# Nanobody variants against an S4 domain-containing protein

The target was an RNA-binding S4 domain-containing protein from Acetobacteraceae.

Target sequence: MDAQRLDLWFFYARLAKSRNLCSNFIEKGTVRLNGQRILKAHSKVRVGDILTFPLPSAPMTIKVWQVLKLGNRRGPAPEAMQLYLDIKE

Starting nanobody sequence: EVQLLESGGGEVQPGGSLRLSCAASGFTISKYLMSWYRQAPGKQREWVSTIIKSGRTYYAESVKGRFTISRDNAKNTLYLQMSSLRAEDTAVYYCATLDLSGGGAHSLDFEFYWGQGTLVTVKP

Folding the sequences together gives this model.
């Protein structure tokens, strides 16, 4: 089963405009992977993993995403939205 | 207090079918995301399927068209109907839920609960 670096996956999912911003966001320590706090931007995610984090642009909004696919490029927003399921509506 | 108990596993021939059950207690399954995962010997746990509160369903590519997730809210039970089984489907299957502490809208904390699993073996 394939795994992908979280900073890269977030970049493909368009969480932030650059991979560096995605890395910095992870290193703040507000992201949980399957319930466990993580600090390393190179942490691996797999299809089916659950990510919990405050939205960078609106930190009062807590997101829970399930990884549906791994990314292979940073495409347009509709393609990026196919990578995850937004559980908290 | 929260418990998930899987059942329905067993041996089956390739192409066969099984229905797995997951009896839940300590919470109401219709109010939470429910998922199936599986783990083959020597491999990492793999996501299989998810049903969300609204009843929409999602599947891993490897099982689409062959597996169906469903629930019976009156029995508080989650199901996985498996058909067209293949050798690569051999695994211990677990039901799971997450975010049972999610009554707090701004909390990053959540609890991820697993059952003990039920073994599915697909033999030649």
């Amino acid at each position: 089963m394939d795994a992908q670096r979280l900073d890269l996956w977030f970049f493909y999912a368009r969480l932030a405009k650059s991979r560096n911003l995605c890395s910095n966001f992870i290193e703040k320590g507000t992201v949980r992977l399957n319930g466990q706090r993580i600090l390393k931007a190179h942490s691996k995610v797999r299809v089916g993993d659950i990510l919990t984090f405050p939205l960078p642009s609106a930190p009062m909004t807590i997101k829970v995403w399930q990884v549906l696919k791994l990314g292979n490029r940073r495409g347009p927003a509709p393609e990026a939205m196919q990578l995850y399921l937004d559980i908290k509506e | 207090e929260v418990q998930l108990l899987e059942s329905g596993g067993g041996e089956v021939q390739p192409g066969g079918s099984l229905r797995l059950s997951c009896a839940a207690s300590g919470f109401t399954i219709s109010k939470y995301l429910m998922s199936w995962y599986r783990q083959a010997p020597g491999k990492q746990r793999e996501w299989v399927s998810t049903i969300i509160k609204s009843g929409r369903t999602y599947y891993a590519e490897s099982v689409k068209g062959r597996f169906t997730i469903s629930r019976d809210n009156a029995k508080n039970t989650l199901y996985l109907q498996m058909s067209s089984l293949r050798a690569e489907d051999t695994a211990v299957y677990y039901c799971a839920t997450l975010d049972l502490s999610g009554g707090g809208a701004h909390s990053l904390d959540f609890e991820f609960y697993w059952g003990q699993g039920t073994l599915v073996t697909v033999k030649p």

All structures and binding effects described here come from computation rather than experiment.

## Trial 1. L98K

The CDR3 mutation L98K was predicted to be severely damaging, and the starting design remained the parent. Binder Leu98 had packed against target Ile50, whereas the lysine variant could not be placed reliably on the target. A charge was probably unwelcome beside this nonpolar strand residue.

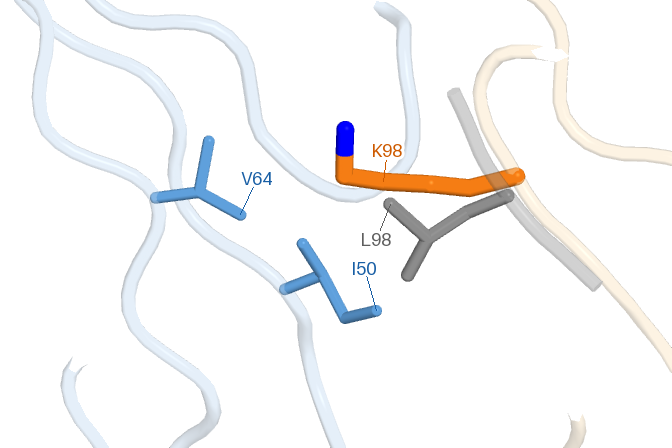
L98K, with the old side chain in gray, the new one in orange, and target Ile50 and Val64 in blue. Here and below, any dashes link polar atoms that lie close in one sampled model; the discussion ignores those that don't recur across predictions.

## Trial 2. Y58G and F110P

Combining Y58G in CDR2 with F110P in CDR3 left predicted affinity about the same, and neither was kept. Binder Gly58 only grazed target Leu85, on which the tyrosine had rested, while Pro110 kept target Gly35 but lost Thr52. Binder Leu108 also lost target Phe53 and Pro54. New packing, of binder Thr50 on target Leu85 and binder Leu100 on target Lys88, may have compensated.

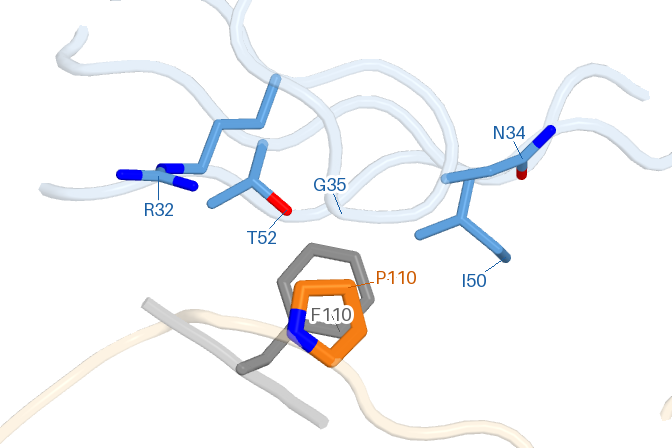
F110P beside target Asn34, Gly35, Ile50 and Thr52.

## Trial 3. G104E

The predicted effect of G104E in CDR3 was neutral, so the parent stood. The glycine had only brushed target Lys88, and the glutamate found no lasting partner despite its complementary charge. Binder Leu108 gained packing against target Arg32, without evident benefit.

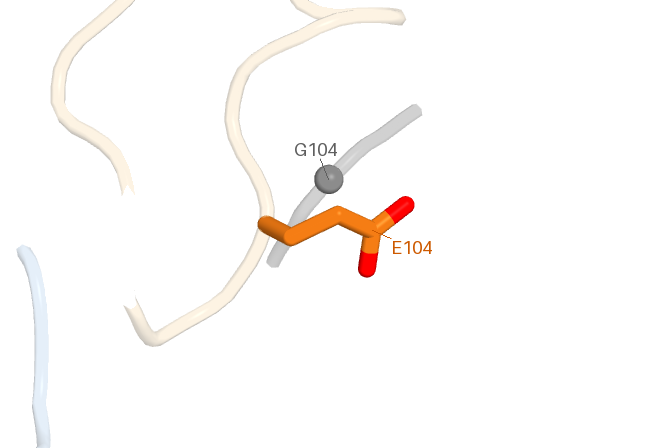
G104E, with no target residue near enough to be drawn.

## Trial 4. L98D and D109T

Predicted affinity decreased sharply with L98D and D109T, and both were discarded. In the parent, Leu98 met target Ile50 and Asp109 formed a salt bridge with target Arg32; the variant had no dependable binding pose. The mutations were not separated, although the resemblance to L98K suggested that a charge at position 98 contributed.

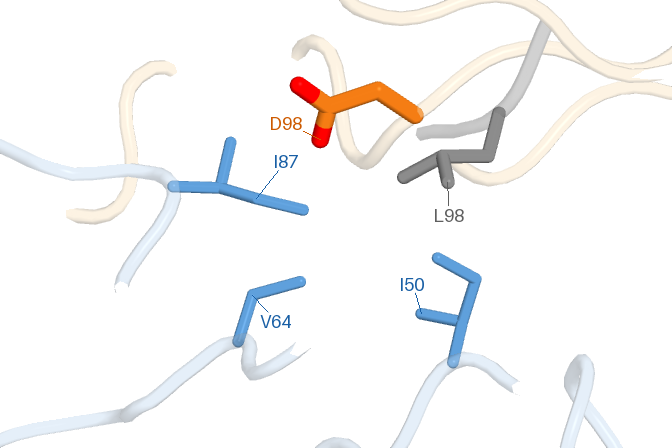
L98D with target Ile50, Val64 and Ile87.

## Trial 5. D99Q

D99Q in CDR3 was predicted to be tolerated but was not adopted. Neither aspartate nor glutamine touched the target consistently, which may explain why removing the charge mattered little.

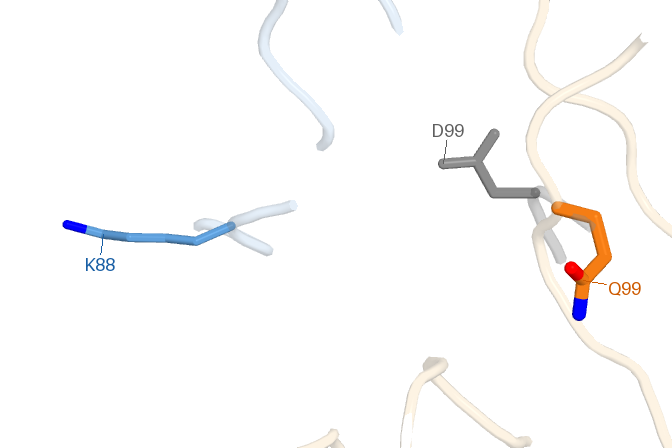
D99Q shown with target Lys88.

## Trial 6. D109I

The D109I variant was level with the parent by the score and did not replace it. Isoleucine exchanged the salt bridge to target Arg32 for packing on the same residue. Either that packing compensated or the charge pair was worth little, as is common for salt bridges exposed to water.

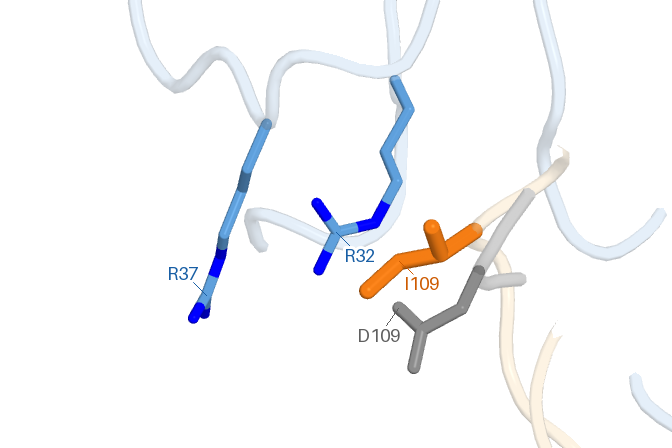
D109I next to target Arg32 and Arg37.

## Trial 7. L108Q

L108Q in CDR3 had little effect on predicted affinity, and leucine was retained. It had packed against target Thr30, Thr52, Phe53, Pro54 and Ile62, with a hydrogen bond from its backbone to target Arg32. Glutamine kept only Ile62 but hydrogen-bonded to the Thr30 backbone, a polar interaction that may have offset the losses.

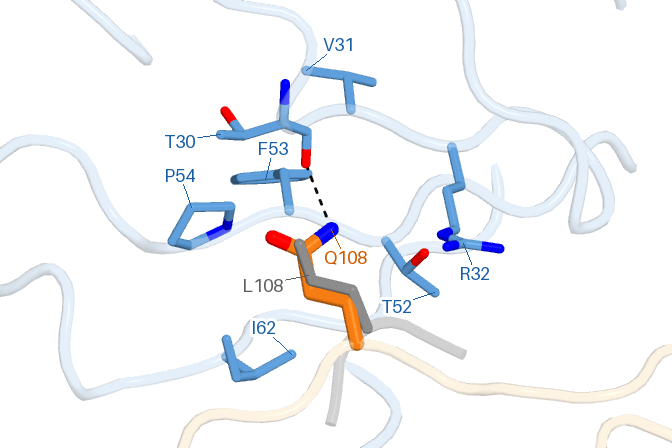
L108Q among target Thr30, Arg32, Thr52, Phe53, Pro54 and Ile62.

## Trial 8. Y58K

The Y58K variant was expected to bind about as well as the parent and was set aside. Tyrosine had contacted target Leu85, and lysine lay against both Leu68 and Leu85, presumably through its hydrocarbon stem. The aromatic ring therefore appeared dispensable.

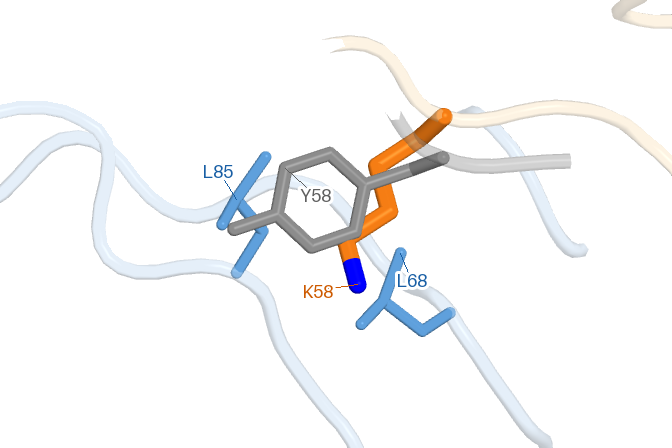
Y58K alongside target Leu68 and Leu85.

## Trial 9. L108I

L108I was predicted to be tolerated, leaving the parent in place. Isoleucine preserved packing on target Thr30, Thr52, Phe53 and Ile62, lost Pro54, and packed against Arg32 without the backbone hydrogen bond. The two isomers seemed to cover this patch comparably.

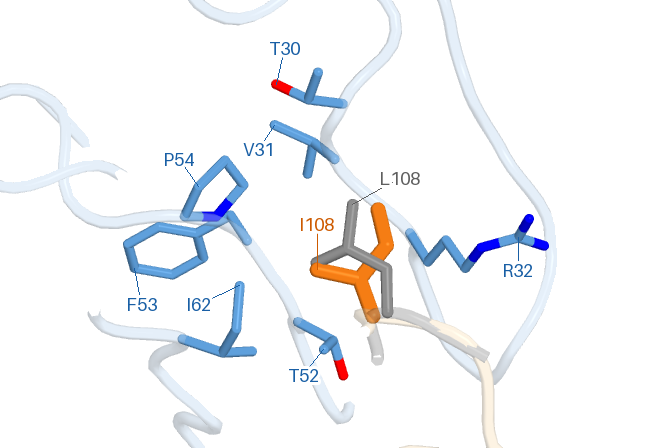
L108I with target Thr30, Arg32, Thr52, Phe53, Pro54 and Ile62.

## Trial 10. S35G and F110Y

Together, S35G in CDR1 and F110Y had a negative predicted effect and were rejected. Binder Ser35 had lightly touched target Gln66, and binder Phe110 had rested on target Gly35 and Thr52. No reliable complex was obtained for the variant, so contacts could not show whether the flexible glycine, the added hydroxyl or both were responsible.

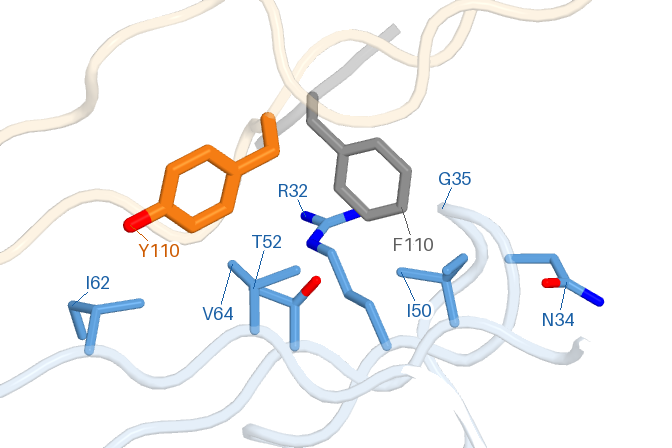
F110Y near target Asn34, Gly35, Ile50 and Thr52.

## Trial 11. D109S

With D109S, predicted affinity was essentially unchanged, and aspartate stayed. Serine gave up the salt bridge and scarcely reached target Arg32. Taken with D109I, this suggested that the charge pair contributed little.

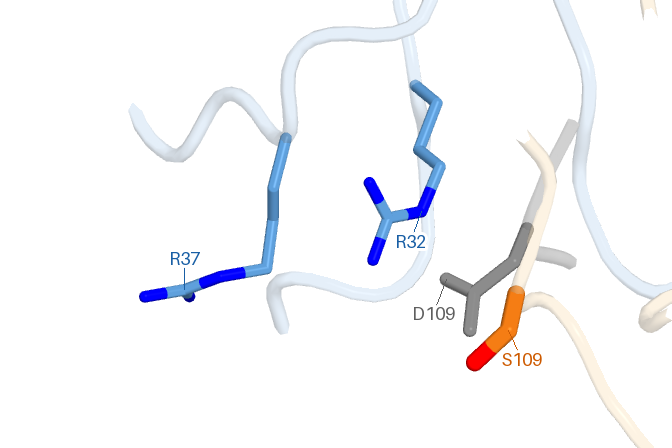
D109S beside target Arg32 and Arg37.

## Trial 12. Y58G and G104S

The variant carrying Y58G and G104S was superior by the score and became the parent. Without its ring, binder position 58 only skimmed target Leu68 and Leu85, while binder Thr50, Ile52 and Arg56 gained packing on Leu85. Hydrogen bonds from binder Tyr37 to the target Gly48 backbone and from binder Gln44 to target Arg46 disappeared. Binder Ser104 made no stable contact. A closer fit of CDR2 was a plausible explanation, but neither mutation was tested alone, and Y58G had brought no gain alongside F110P.

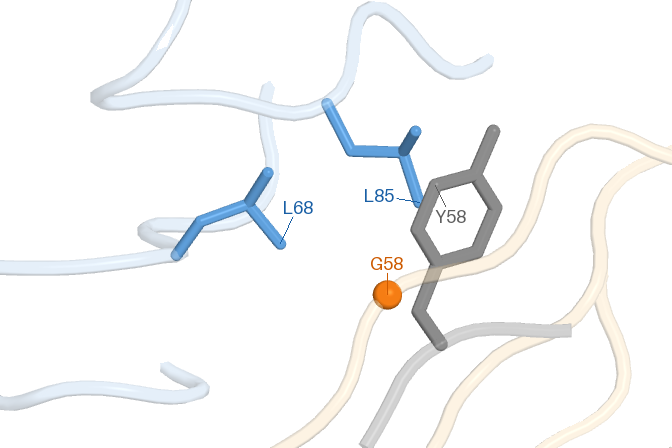
Y58G with target Leu68 and Leu85.

## Trial 13. F110V

F110V made no appreciable difference to predicted affinity and was not carried forward. In this parent, Phe110 contacted target Asn34, Gly35 and Ile50, whereas valine reached only Gly35. As the proline variant had also suggested, a large ring seemed unnecessary here.

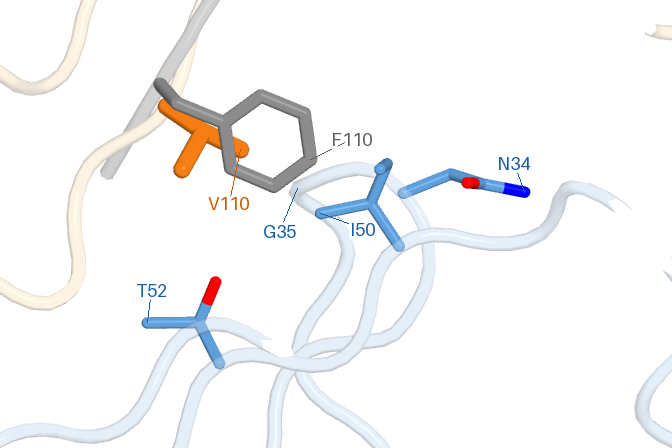
F110V next to target Asn34, Gly35, Ile50 and Thr52.

## Trial 14. L33V

L33V in CDR1 was predicted to be advantageous and was adopted. Both side chains packed against target Ile87, and binder Phe112 lost its contact with target Ile50. The shorter, beta-branched valine may have fitted more comfortably, but the contacts did not explain the gain.

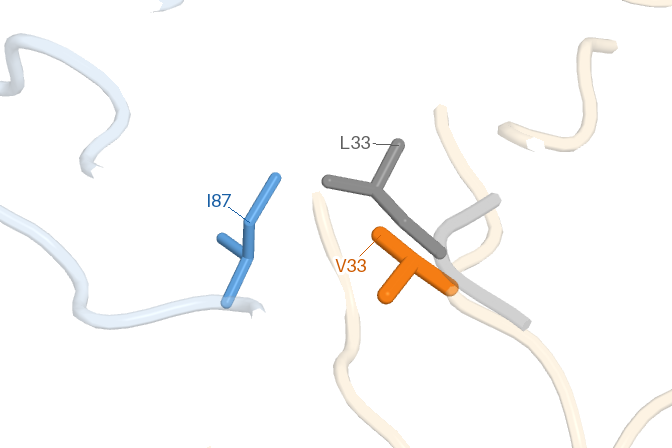
L33V beside target Ile87.

## Trial 15. G103V

Predicted affinity increased greatly with G103V in CDR3, and this variant became the parent. Where glycine had no persistent contact, valine packed against target Ile62 and Lys88. Binder Leu98 also regained target Ile50, and binder Ala105 met target Met60. The new side chain probably covered nonpolar surface on Ile62 and the lysine stem, and it may also have steadied the loop.

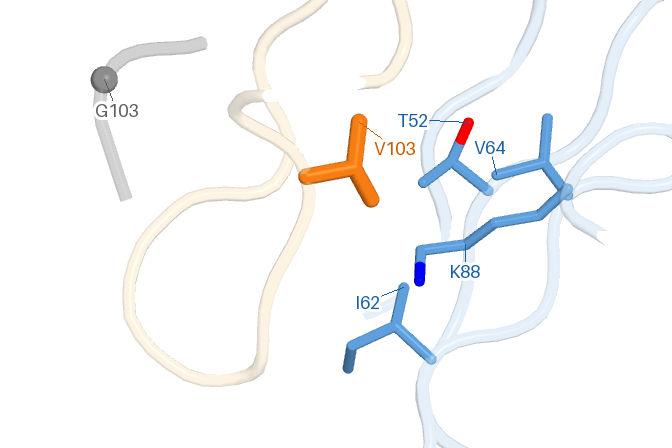
G103V with target Thr52, Ile62, Val64 and Lys88, the old binder overlaid on the new pose.

## Trial 16. G58W and L108E

With G58W and L108E, the nanobody was expected to be a much weaker binder, so the parent was kept. Tryptophan packed on target Leu68 and Leu85, while glutamate lost the leucine's contacts with target Arg32, Thr52 and Ile62. Binder Tyr37 recovered its hydrogen bond to target Gly48, but binder Trp47 lost its own to target Gln66. Binder Thr50 and Ile52 also parted from target Leu85 and Ile87, respectively. Bulk at 58, charge at 108 or both could have been responsible.

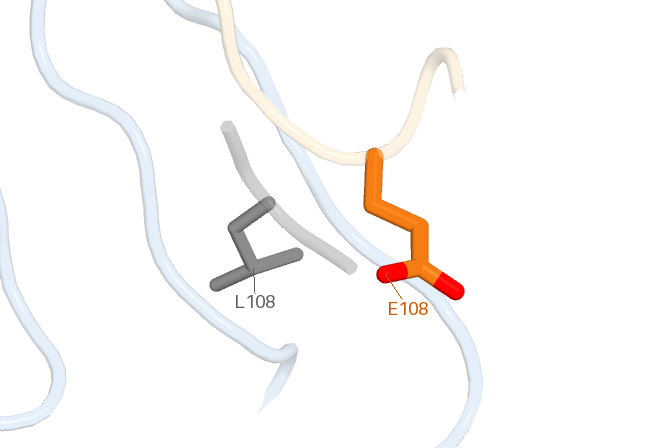
L108E, with the old binder overlaid on the new pose and no target residue near enough to be drawn.

## Trial 17. F112L

The CDR3 mutation F112L had a negligible predicted effect and was not retained. Leucine did not maintain the phenylalanine's packing on target Ile50, suggesting that this contact was secondary.

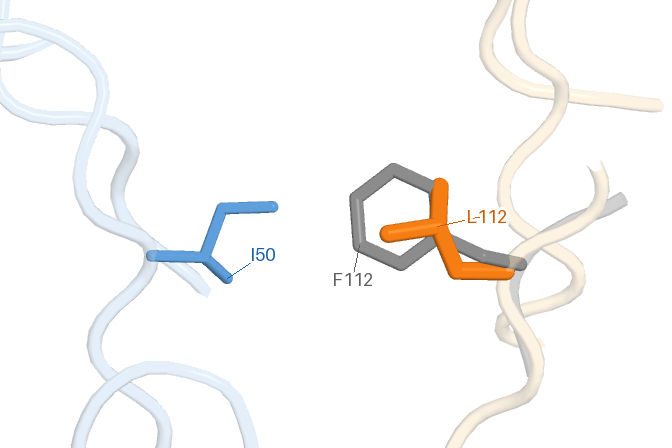
F112L shown with target Ile50.

## Trial 18. V33L

The reversion V33L was far inferior by the score, and valine stayed. Leucine still contacted target Ile87, but the hydrogen bond between binder Trp47 and target Gln66 was lost. The longer side chain may have shifted the neighbouring interface, and the outcome agreed with the preference seen in trial 14.

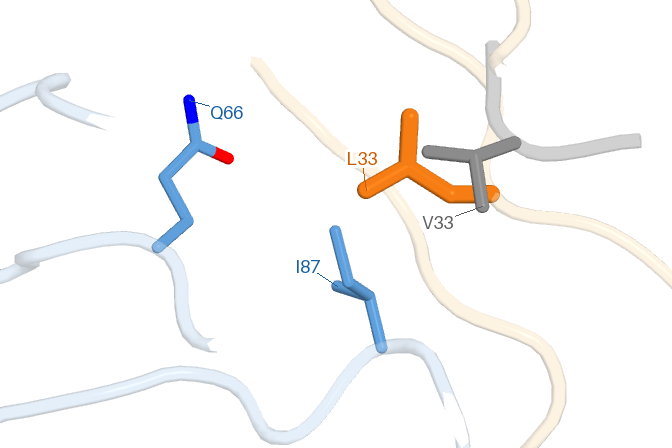
V33L with target Gln66 and Ile87.

## Trial 19. I52L and D109E

Pairing I52L in CDR2 with D109E decreased predicted affinity, and neither was kept. Binder Leu52 touched target Leu85, Ile87 and Glu89, as isoleucine had, while binder Glu109 lost the salt bridge and only grazed target Arg32. Losing that bridge had been tolerated in an earlier parent, which pointed tentatively to side-chain shape at 52, although neither mutation was isolated.

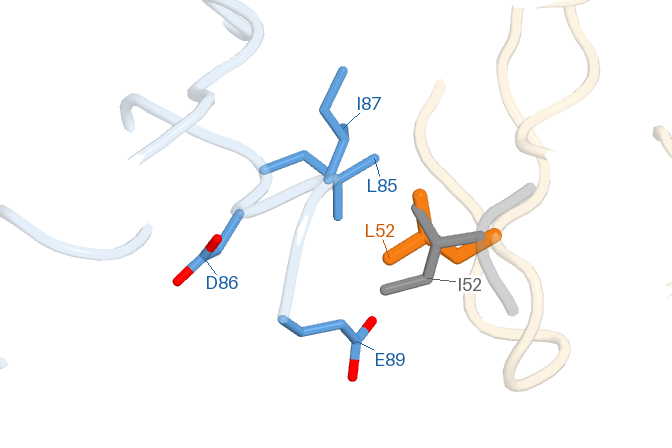
I52L among target Leu85, Asp86, Ile87 and Glu89.

## Final design and target preferences

The best design came from trial 15 and carried L33V, Y58G, G103V and G104S. It was expected to be a much stronger binder than the starting nanobody, and its interface was modelled with confidence.

Final sequence: EVQLLESGGGEVQPGGSLRLSCAASGFTISKYVMSWYRQAPGKQREWVSTIIKSGRTGYAESVKGRFTISRDNAKNTLYLQMSSLRAEDTAVYYCATLDLSGVSAHSLDFEFYWGQGTLVTVKP

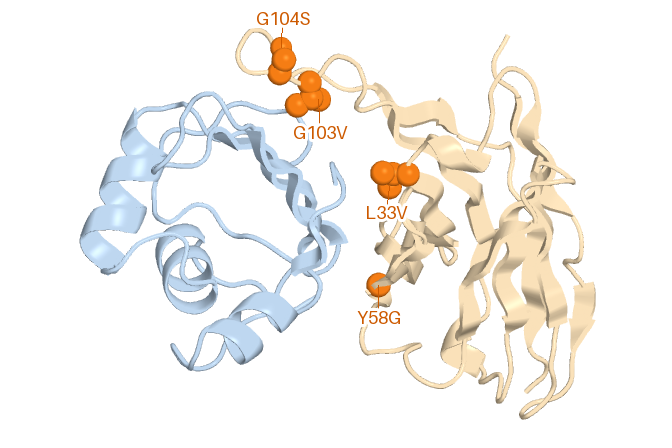
The final complex, with the target in pale blue, the binder in pale orange, and side chains that differ from the start as orange spheres.

The predictions favored mainly nonpolar coverage of the target's strands and adjoining loops. The clearest preferences were for valine over leucine at binder position 33, against target Ile87; valine over glycine at 103, against target Ile62 and Lys88; and leucine over a charged residue at 98, against target Ile50.

Binder Thr50, Ile52 and Arg56 gathered around target Leu85, an arrangement that appeared when Gly58 and Ser104 were introduced together. Binder Trp47 covered target Val47, Gly48 and Leu68 and, like Thr50, hydrogen-bonded to target Gln66, while binder Leu100 met target Val64, Ile87 and Lys88. Positions 47, 50, 56 and 100 were never varied, so their importance was inferred from contacts alone.

Other binder positions were more permissive: 108 accepted isoleucine or glutamine, 109 did not need its salt bridge, and 110 and 112 each tolerated a smaller aliphatic side chain. The predictions argued against charge at 98 and leucine at 33, and against the pairs G58W with L108E, S35G with F110Y, and I52L with D109E, whose individual effects remained unresolved.